Interviewer: How does a nanobody grip a site where aromatic side chains lie among charged ones, some suited to burial and others needing water or a polar partner? That is the problem posed by the single-stranded DNA-binding protein of Synechococcaceae cyanobacterium SM2_3_2.

The target is: MNQVILIGHLTANPESRYFASGANVTHFRIAVDRPKPRENQPQTDFFHCQAWGKLGDIISEFTRMGHQVAVQGSIHIESYDYEGQLRWKTYVKAENVRFLTSKAEATRLTEVREATAV

The starting nanobody, numbered sequentially rather than by an antibody scheme, is: QVQLQESGGGLVQAGGSLRLTCALSERDLSRYLVGWFRQPPGKEREFVASLKWRSGNTHYTDSVKGRFTISRDNAENTLYLQMNSLKTEDTAVYYCAARRFNYGSDSSGRFYWGQGTQVTVSS

Modelled complex:
């Protein structure tokens, strides 16, 4: 059994990659506040997530930085070689996502972001 | 079904600029992701940039961020790729591509392709 459920806010707009095969992946990062952090400990955990195919398209189209989502998926840990050193990356492979930001708040966040980007 | 025609390729010196153009024959692009792929010599076709037609949202592969700009002319159904600060590793055949979003019962995820246009960057 490999299952994780997270509720958090996107730290940036999702980023998508598209492959000539027709496959697609959307990467996003969510911030999850710790309930009772001790002084001098991290207040927030950051989870790298990826979503493939239809779910990836939905997330890339309908979520933005600051949006709250619930993510259900699995934890994946991959090792790789970087300049002769063993490195690790951990990510959540999303299987389901629920949007928790209301339509009104989503519109407000979009308007603020567009106004500051100009 | 959608037809794509690229133009604007050619030979350019490193550090130079080039603008690629793609004419798209689809009447309604609102559910399409459009974009550019490239095939370097002896390598597989790789993603360069995409644009969601309805929203205008863009995405770029890391190696071209800050140098390439994808844009559209909605009235002319035309897609552009402005390539600045070109490097020899940008040498490739560039393909315009279009794909419908897979939101619902439409399960088609494949790209429709243009014929490609050669971009050669000399040192």

Designer: All structures and binding effects here are computed predictions, not laboratory measurements. Initially, the nanobody's framework and binding loops, the CDRs, surround a target strand bearing Tyr18, while CDR2 and CDR3 also reach a target helix bearing Asp57 and Glu61. Each candidate makes one swap in the baseline, the best nanobody so far.

Interviewer: What does Phe111Leu do in CDR3?

Designer: It underperforms in silico. Phenylalanine rests against target Tyr18, and the leucine candidate cannot be placed reliably, suggesting that the flat ring matters.

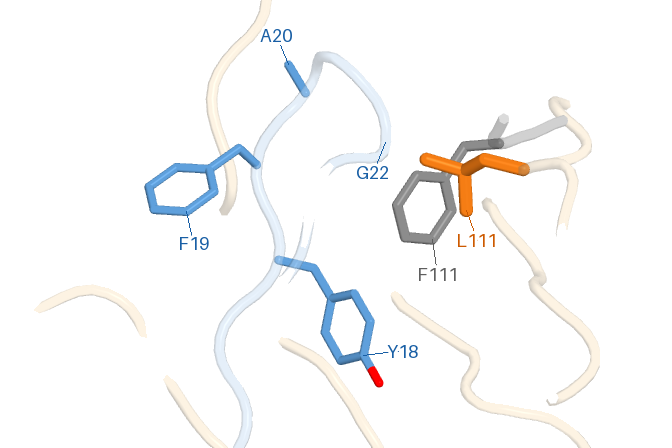
Phe111Leu, with the old side chain gray, the new one orange, and target residues, including Tyr18, blue. The close-ups each come from a single predicted structure, whose polar contacts are dashed; the discussion ignores those that don't recur across predictions.

Interviewer: And Ser55Pro, in CDR2?

Designer: The prediction hardly moves, so serine stays. It only grazes target Glu61, and the proline candidate's binding geometry is uncertain.

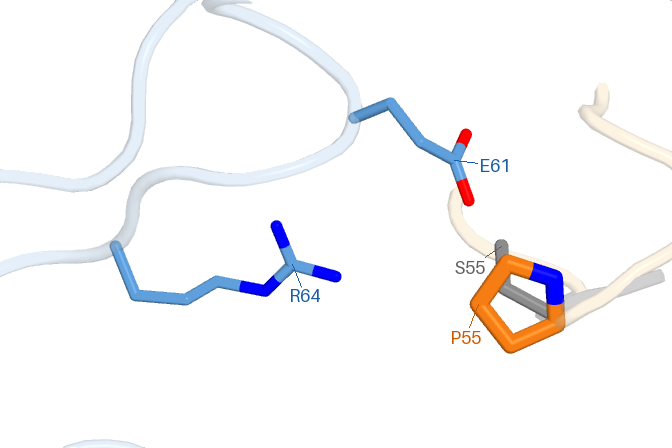
Ser55Pro laid onto the earlier pose, near target Glu61 and Arg64.

Interviewer: What about Lys52Thr, in the same loop?

Designer: The modelled interface improves greatly, making this the baseline. Lysine hydrogen-bonds to target Ser60 and forms a salt bridge with target Glu61, which threonine merely brushes. Binder Tyr103 also stops packing against that glutamate. However, binder Asn57 gains hydrogen bonds to the target's Ser60 backbone and Arg64, and binder Phe47 meets target Arg17. A shorter side chain may let its neighbours settle better, outweighing a lost salt bridge.

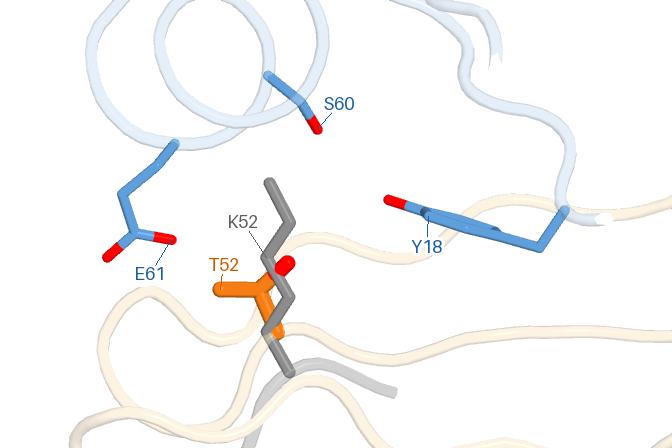
Lys52Thr with target Tyr18, Ser60 and Glu61.

Interviewer: How does Tyr103Gly fare in CDR3?

Designer: It is predicted to destabilize the complex severely. Tyrosine lies against Lys54, Ile58 and Phe62 on the target helix. Glycine has no side chain to cover them, and no dependable pose emerges.

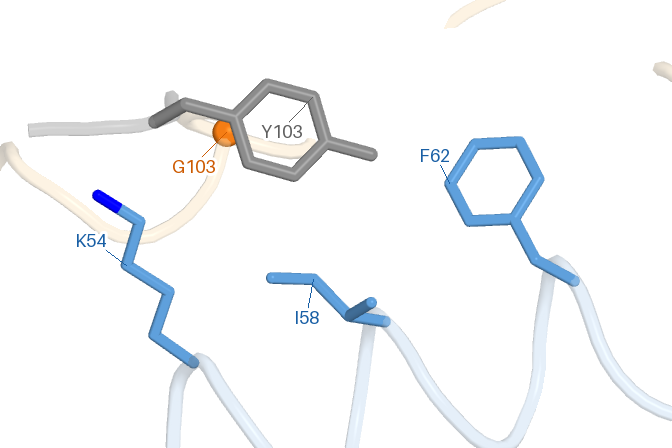
Tyr103Gly laid onto the earlier pose, with target Lys54, Ile58 and Phe62.

Interviewer: What does Phe111Leu do with Thr52 in the binder?

Designer: It underperforms badly in silico. The baseline's ring still meets target Tyr18, and leucine again leaves the docking unresolved.

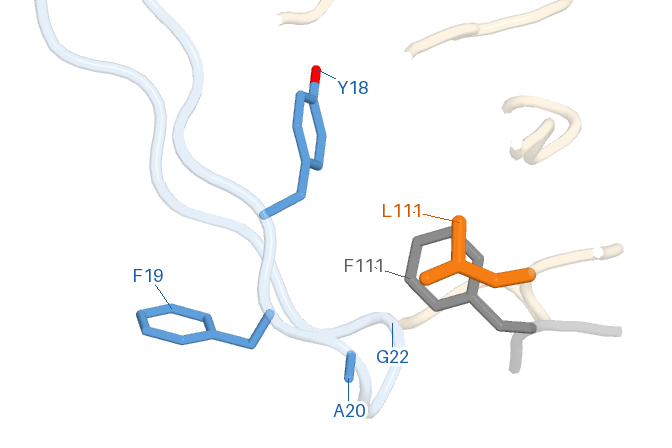
Phe111Leu beside target Tyr18, Phe19 and Ala20.

Interviewer: And Gly109Trp, also in CDR3?

Designer: It comes out level in silico and is not kept. Tryptophan, like glycine, only skims target Gly22, so its bulk adds little contact. Binder Asn57 meanwhile loses its bond to the target's Ser60 backbone.

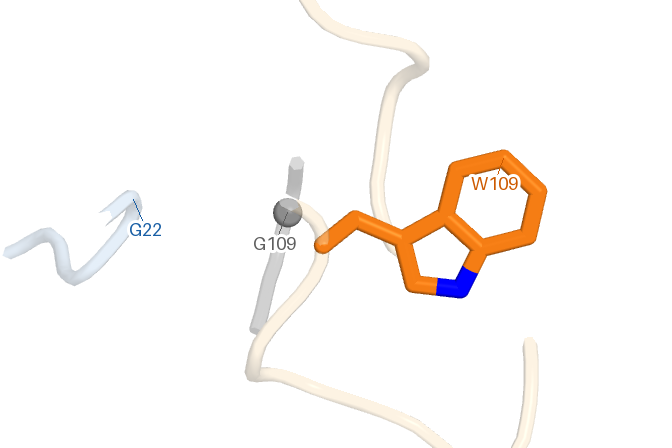
Gly109Trp near target Gly22.

Interviewer: What happens with Tyr103Ser?

Designer: The modelled interface deteriorates sharply, with no trustworthy pose. Serine, like glycine, is probably too small to replace the packing against target Lys54, Ile58 and Phe62 on which this baseline seems to rely.

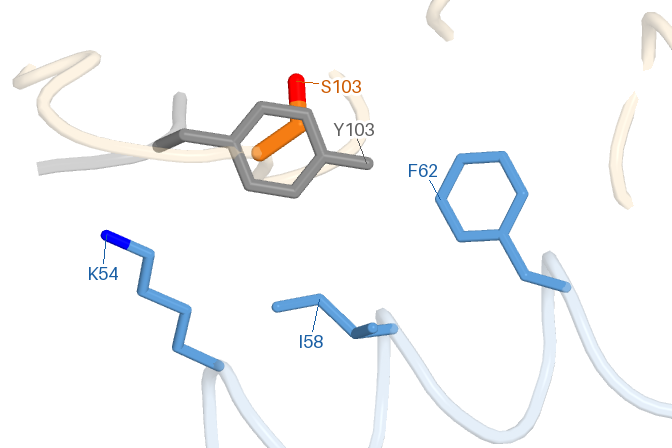
Tyr103Ser laid onto the earlier pose, with target Lys54, Ile58 and Phe62.

Interviewer: Back in CDR2, what about Thr52Ser?

Designer: This candidate outperforms the baseline in silico and replaces it. Where threonine scarcely reaches target Glu61, serine hydrogen-bonds to it. Dropping the methyl group may free the hydroxyl to face the carboxylate, restoring a polar link without lysine's length.

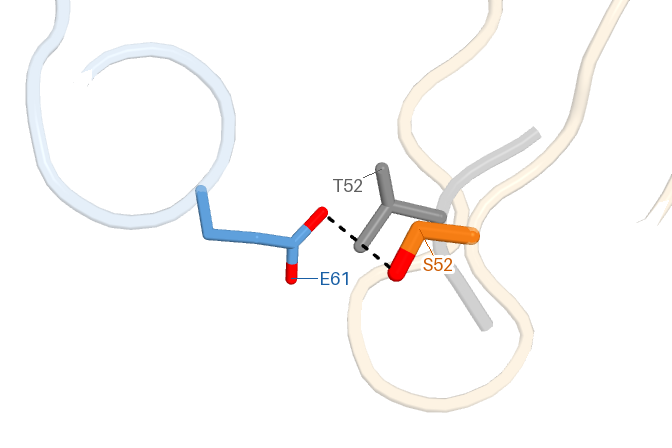
Thr52Ser beside target Glu61.

Interviewer: How does Tyr103Gly fare on this baseline?

Designer: The prediction is essentially unchanged, and tyrosine stays. Here it contacts target Asp57 and Phe62. Glycine makes no lasting contact, while binder Arg54 gains packing against target Glu61. Perhaps a better anchored CDR2 makes the ring dispensable: the same swap can have different costs in different backgrounds.

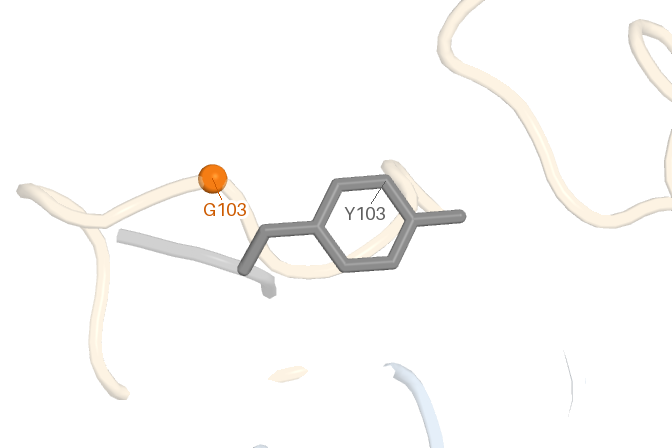
Tyr103Gly, with the old binder laid onto the new pose and no target residue close enough to draw.

Interviewer: What does Ser108Leu do in CDR3?

Designer: It ties in silico and is set aside. Serine has no consistent partner, and although leucine reaches target Ala23, that contact brings no clear benefit.

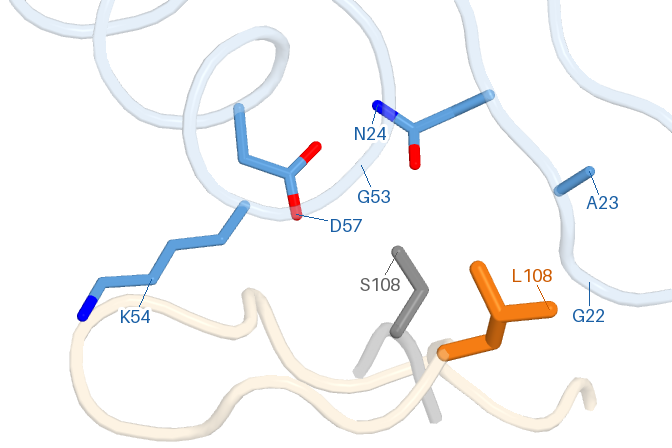
Ser108Leu near target Gly22, Ala23 and Asn24.

Interviewer: And Phe101Tyr, in that loop?

Designer: It is predicted to destabilize the complex strongly. Both rings lie against target Asp57 and Glu61, so the contacts do not explain the loss.

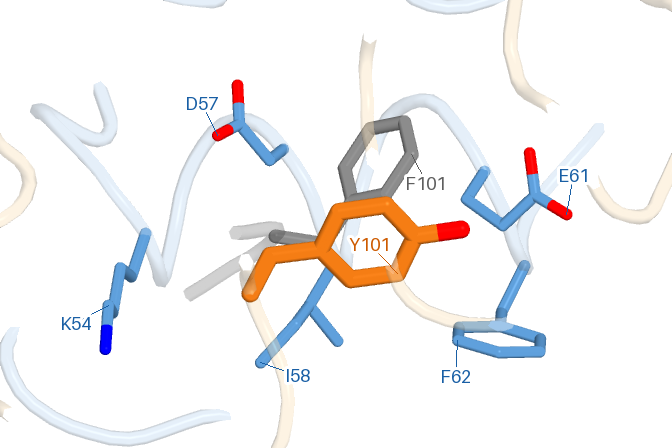
Phe101Tyr near target Asp57 and Glu61, with the old binder laid onto the new pose.

Interviewer: What about Ser108Gly?

Designer: The modelled interface holds steady, so the baseline stands. Neither residue engages the target persistently, which fits a tolerant position.

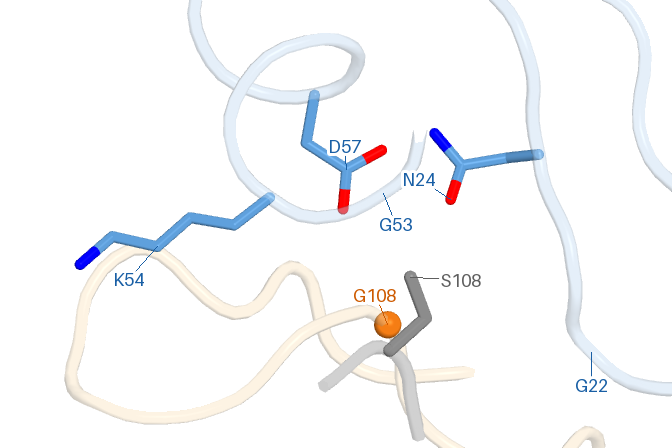
Ser108Gly with target Gly22, Asn24 and Lys54.

Interviewer: How does Phe111Leu behave with Ser52 in the binder?

Designer: The modelled interface deteriorates markedly. Phenylalanine contacts target Tyr18 and Gly22, whereas leucine contacts target Ala20 and Gly22. Binder Arg99 also loses its packing against Tyr18. The ring seems to help organize the cluster around that target tyrosine.

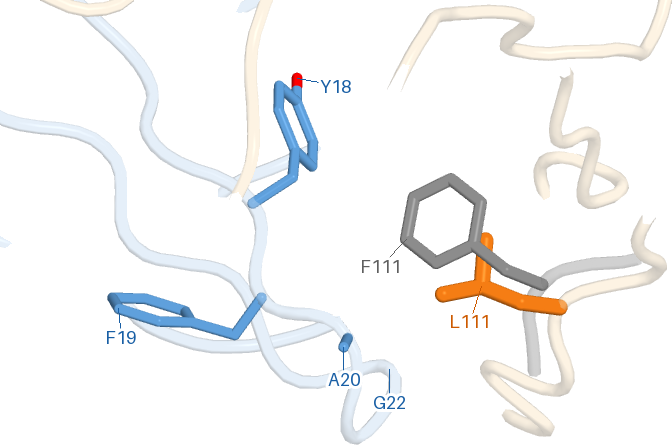
Phe111Leu with target Tyr18, Ala20 and Gly22.

Interviewer: What happens with Arg99Tyr, in CDR3?

Designer: It underperforms by a wide margin in silico. Arginine both leans on target Tyr18 and forms a salt bridge with target Asp57, linking strand and helix. Tyrosine lacks the positive charge, which may be why no convincing pose appears.

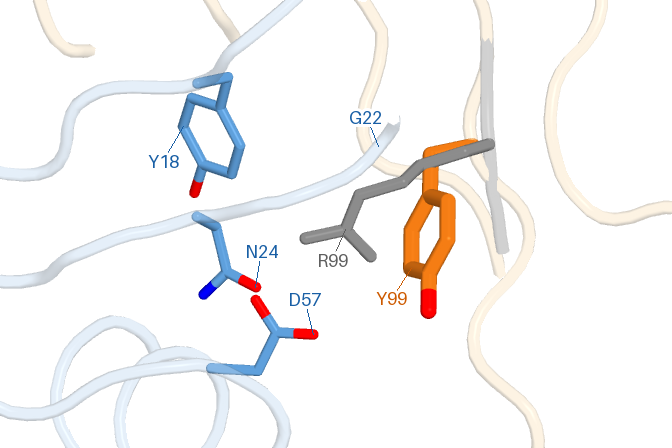
Arg99Tyr laid onto the earlier pose, with target Tyr18, Asn24 and Asp57.

Interviewer: And Tyr103Leu?

Designer: Predicted binding is about the same, so it is not adopted. Tyrosine's packing against target Asp57 and Phe62 gives way to a glancing touch on target Lys54. As with glycine, this baseline apparently manages without the ring.

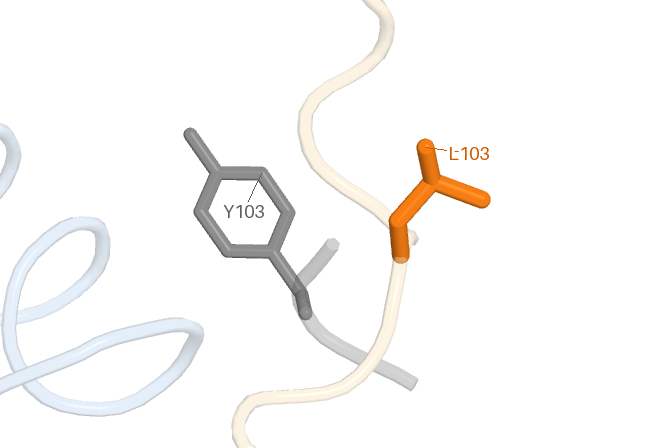
Tyr103Leu, with the old binder laid onto the new pose and no target residue within drawing range.

Interviewer: What does Asn102Pro do next door?

Designer: It is predicted to stabilize the complex and becomes the baseline. Asparagine just brushes target Lys54, but proline nestles against target Asp57, Glu61 and Phe62, and binder Arg54 gains packing against that glutamate. Proline restricts the backbone, so it may hold CDR3 in a suitable shape while its ring covers the helix.

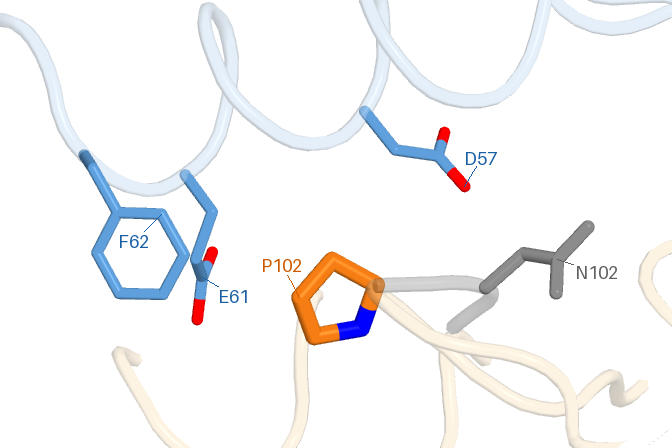
Asn102Pro near target Asp57, Glu61 and Phe62, with the old binder laid onto the new pose.

Interviewer: How about His59Leu, in CDR2?

Designer: The modelled interface deteriorates greatly, so histidine stays. It sits against target Glu15 and Ser16 and hydrogen-bonds to the target's Ser16 backbone and Ser60. Leucine touches target Ser16 and Tyr18 but can make neither bond. Binder Phe47 and Ser50 also lose contact with target Arg17 and Tyr18, respectively. New packing by binder Pro102 and Phe111 apparently cannot compensate, nor can separating the like charges of binder Asp62 and target Glu15.

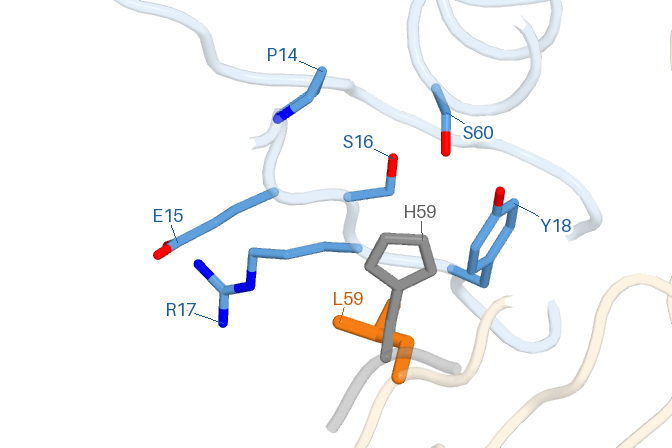
His59Leu with target Glu15, Ser16, Tyr18 and Ser60.

Interviewer: Which design comes out best overall?

Designer: Lys52Ser/Asn102Pro, which far outperforms the starting nanobody in silico and has a confidently predicted interface.

Its sequence is: QVQLQESGGGLVQAGGSLRLTCALSERDLSRYLVGWFRQPPGKEREFVASLSWRSGNTHYTDSVKGRFTISRDNAENTLYLQMNSLKTEDTAVYYCAARRFPYGSDSSGRFYWGQGTQVTVSS

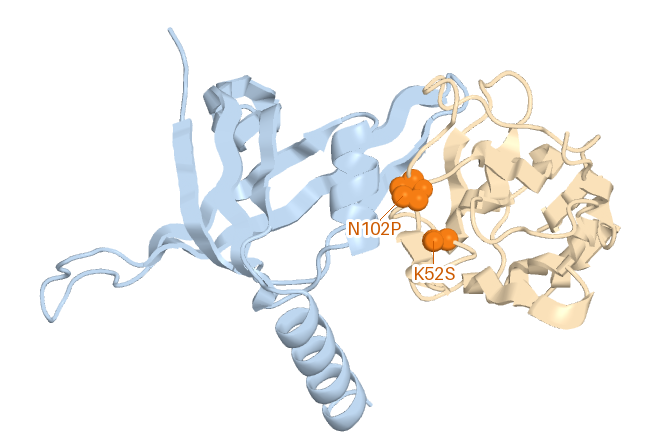
The final complex, with the target pale blue, the binder pale orange and the Lys52Ser/Asn102Pro side chains as orange spheres.

Interviewer: What does this target want from a binder?

Designer: The predictions favor enclosing target Tyr18, with an aromatic Phe111 on the binder and an Arg99 that also pairs with target Asp57. Binder Leu33, Phe37, Phe47 and Ser50 complete that enclosure, though no swap tests them. Along the target helix, they favor a small hydrogen-bond donor at binder position 52, phenylalanine at 101 and proline at 102, with the binder's polar His59 bridging target Ser16 and Ser60.

They disfavor leucine at binder positions 59 and 111, tyrosine at 99 and 101, and the long lysine at 52. Extra bulk at 108 or 109 brings no predicted gain. Shrinking binder Tyr103 is costly alongside Thr52 but tolerated alongside Ser52, so keeping that ring is the cautious reading of the predictions.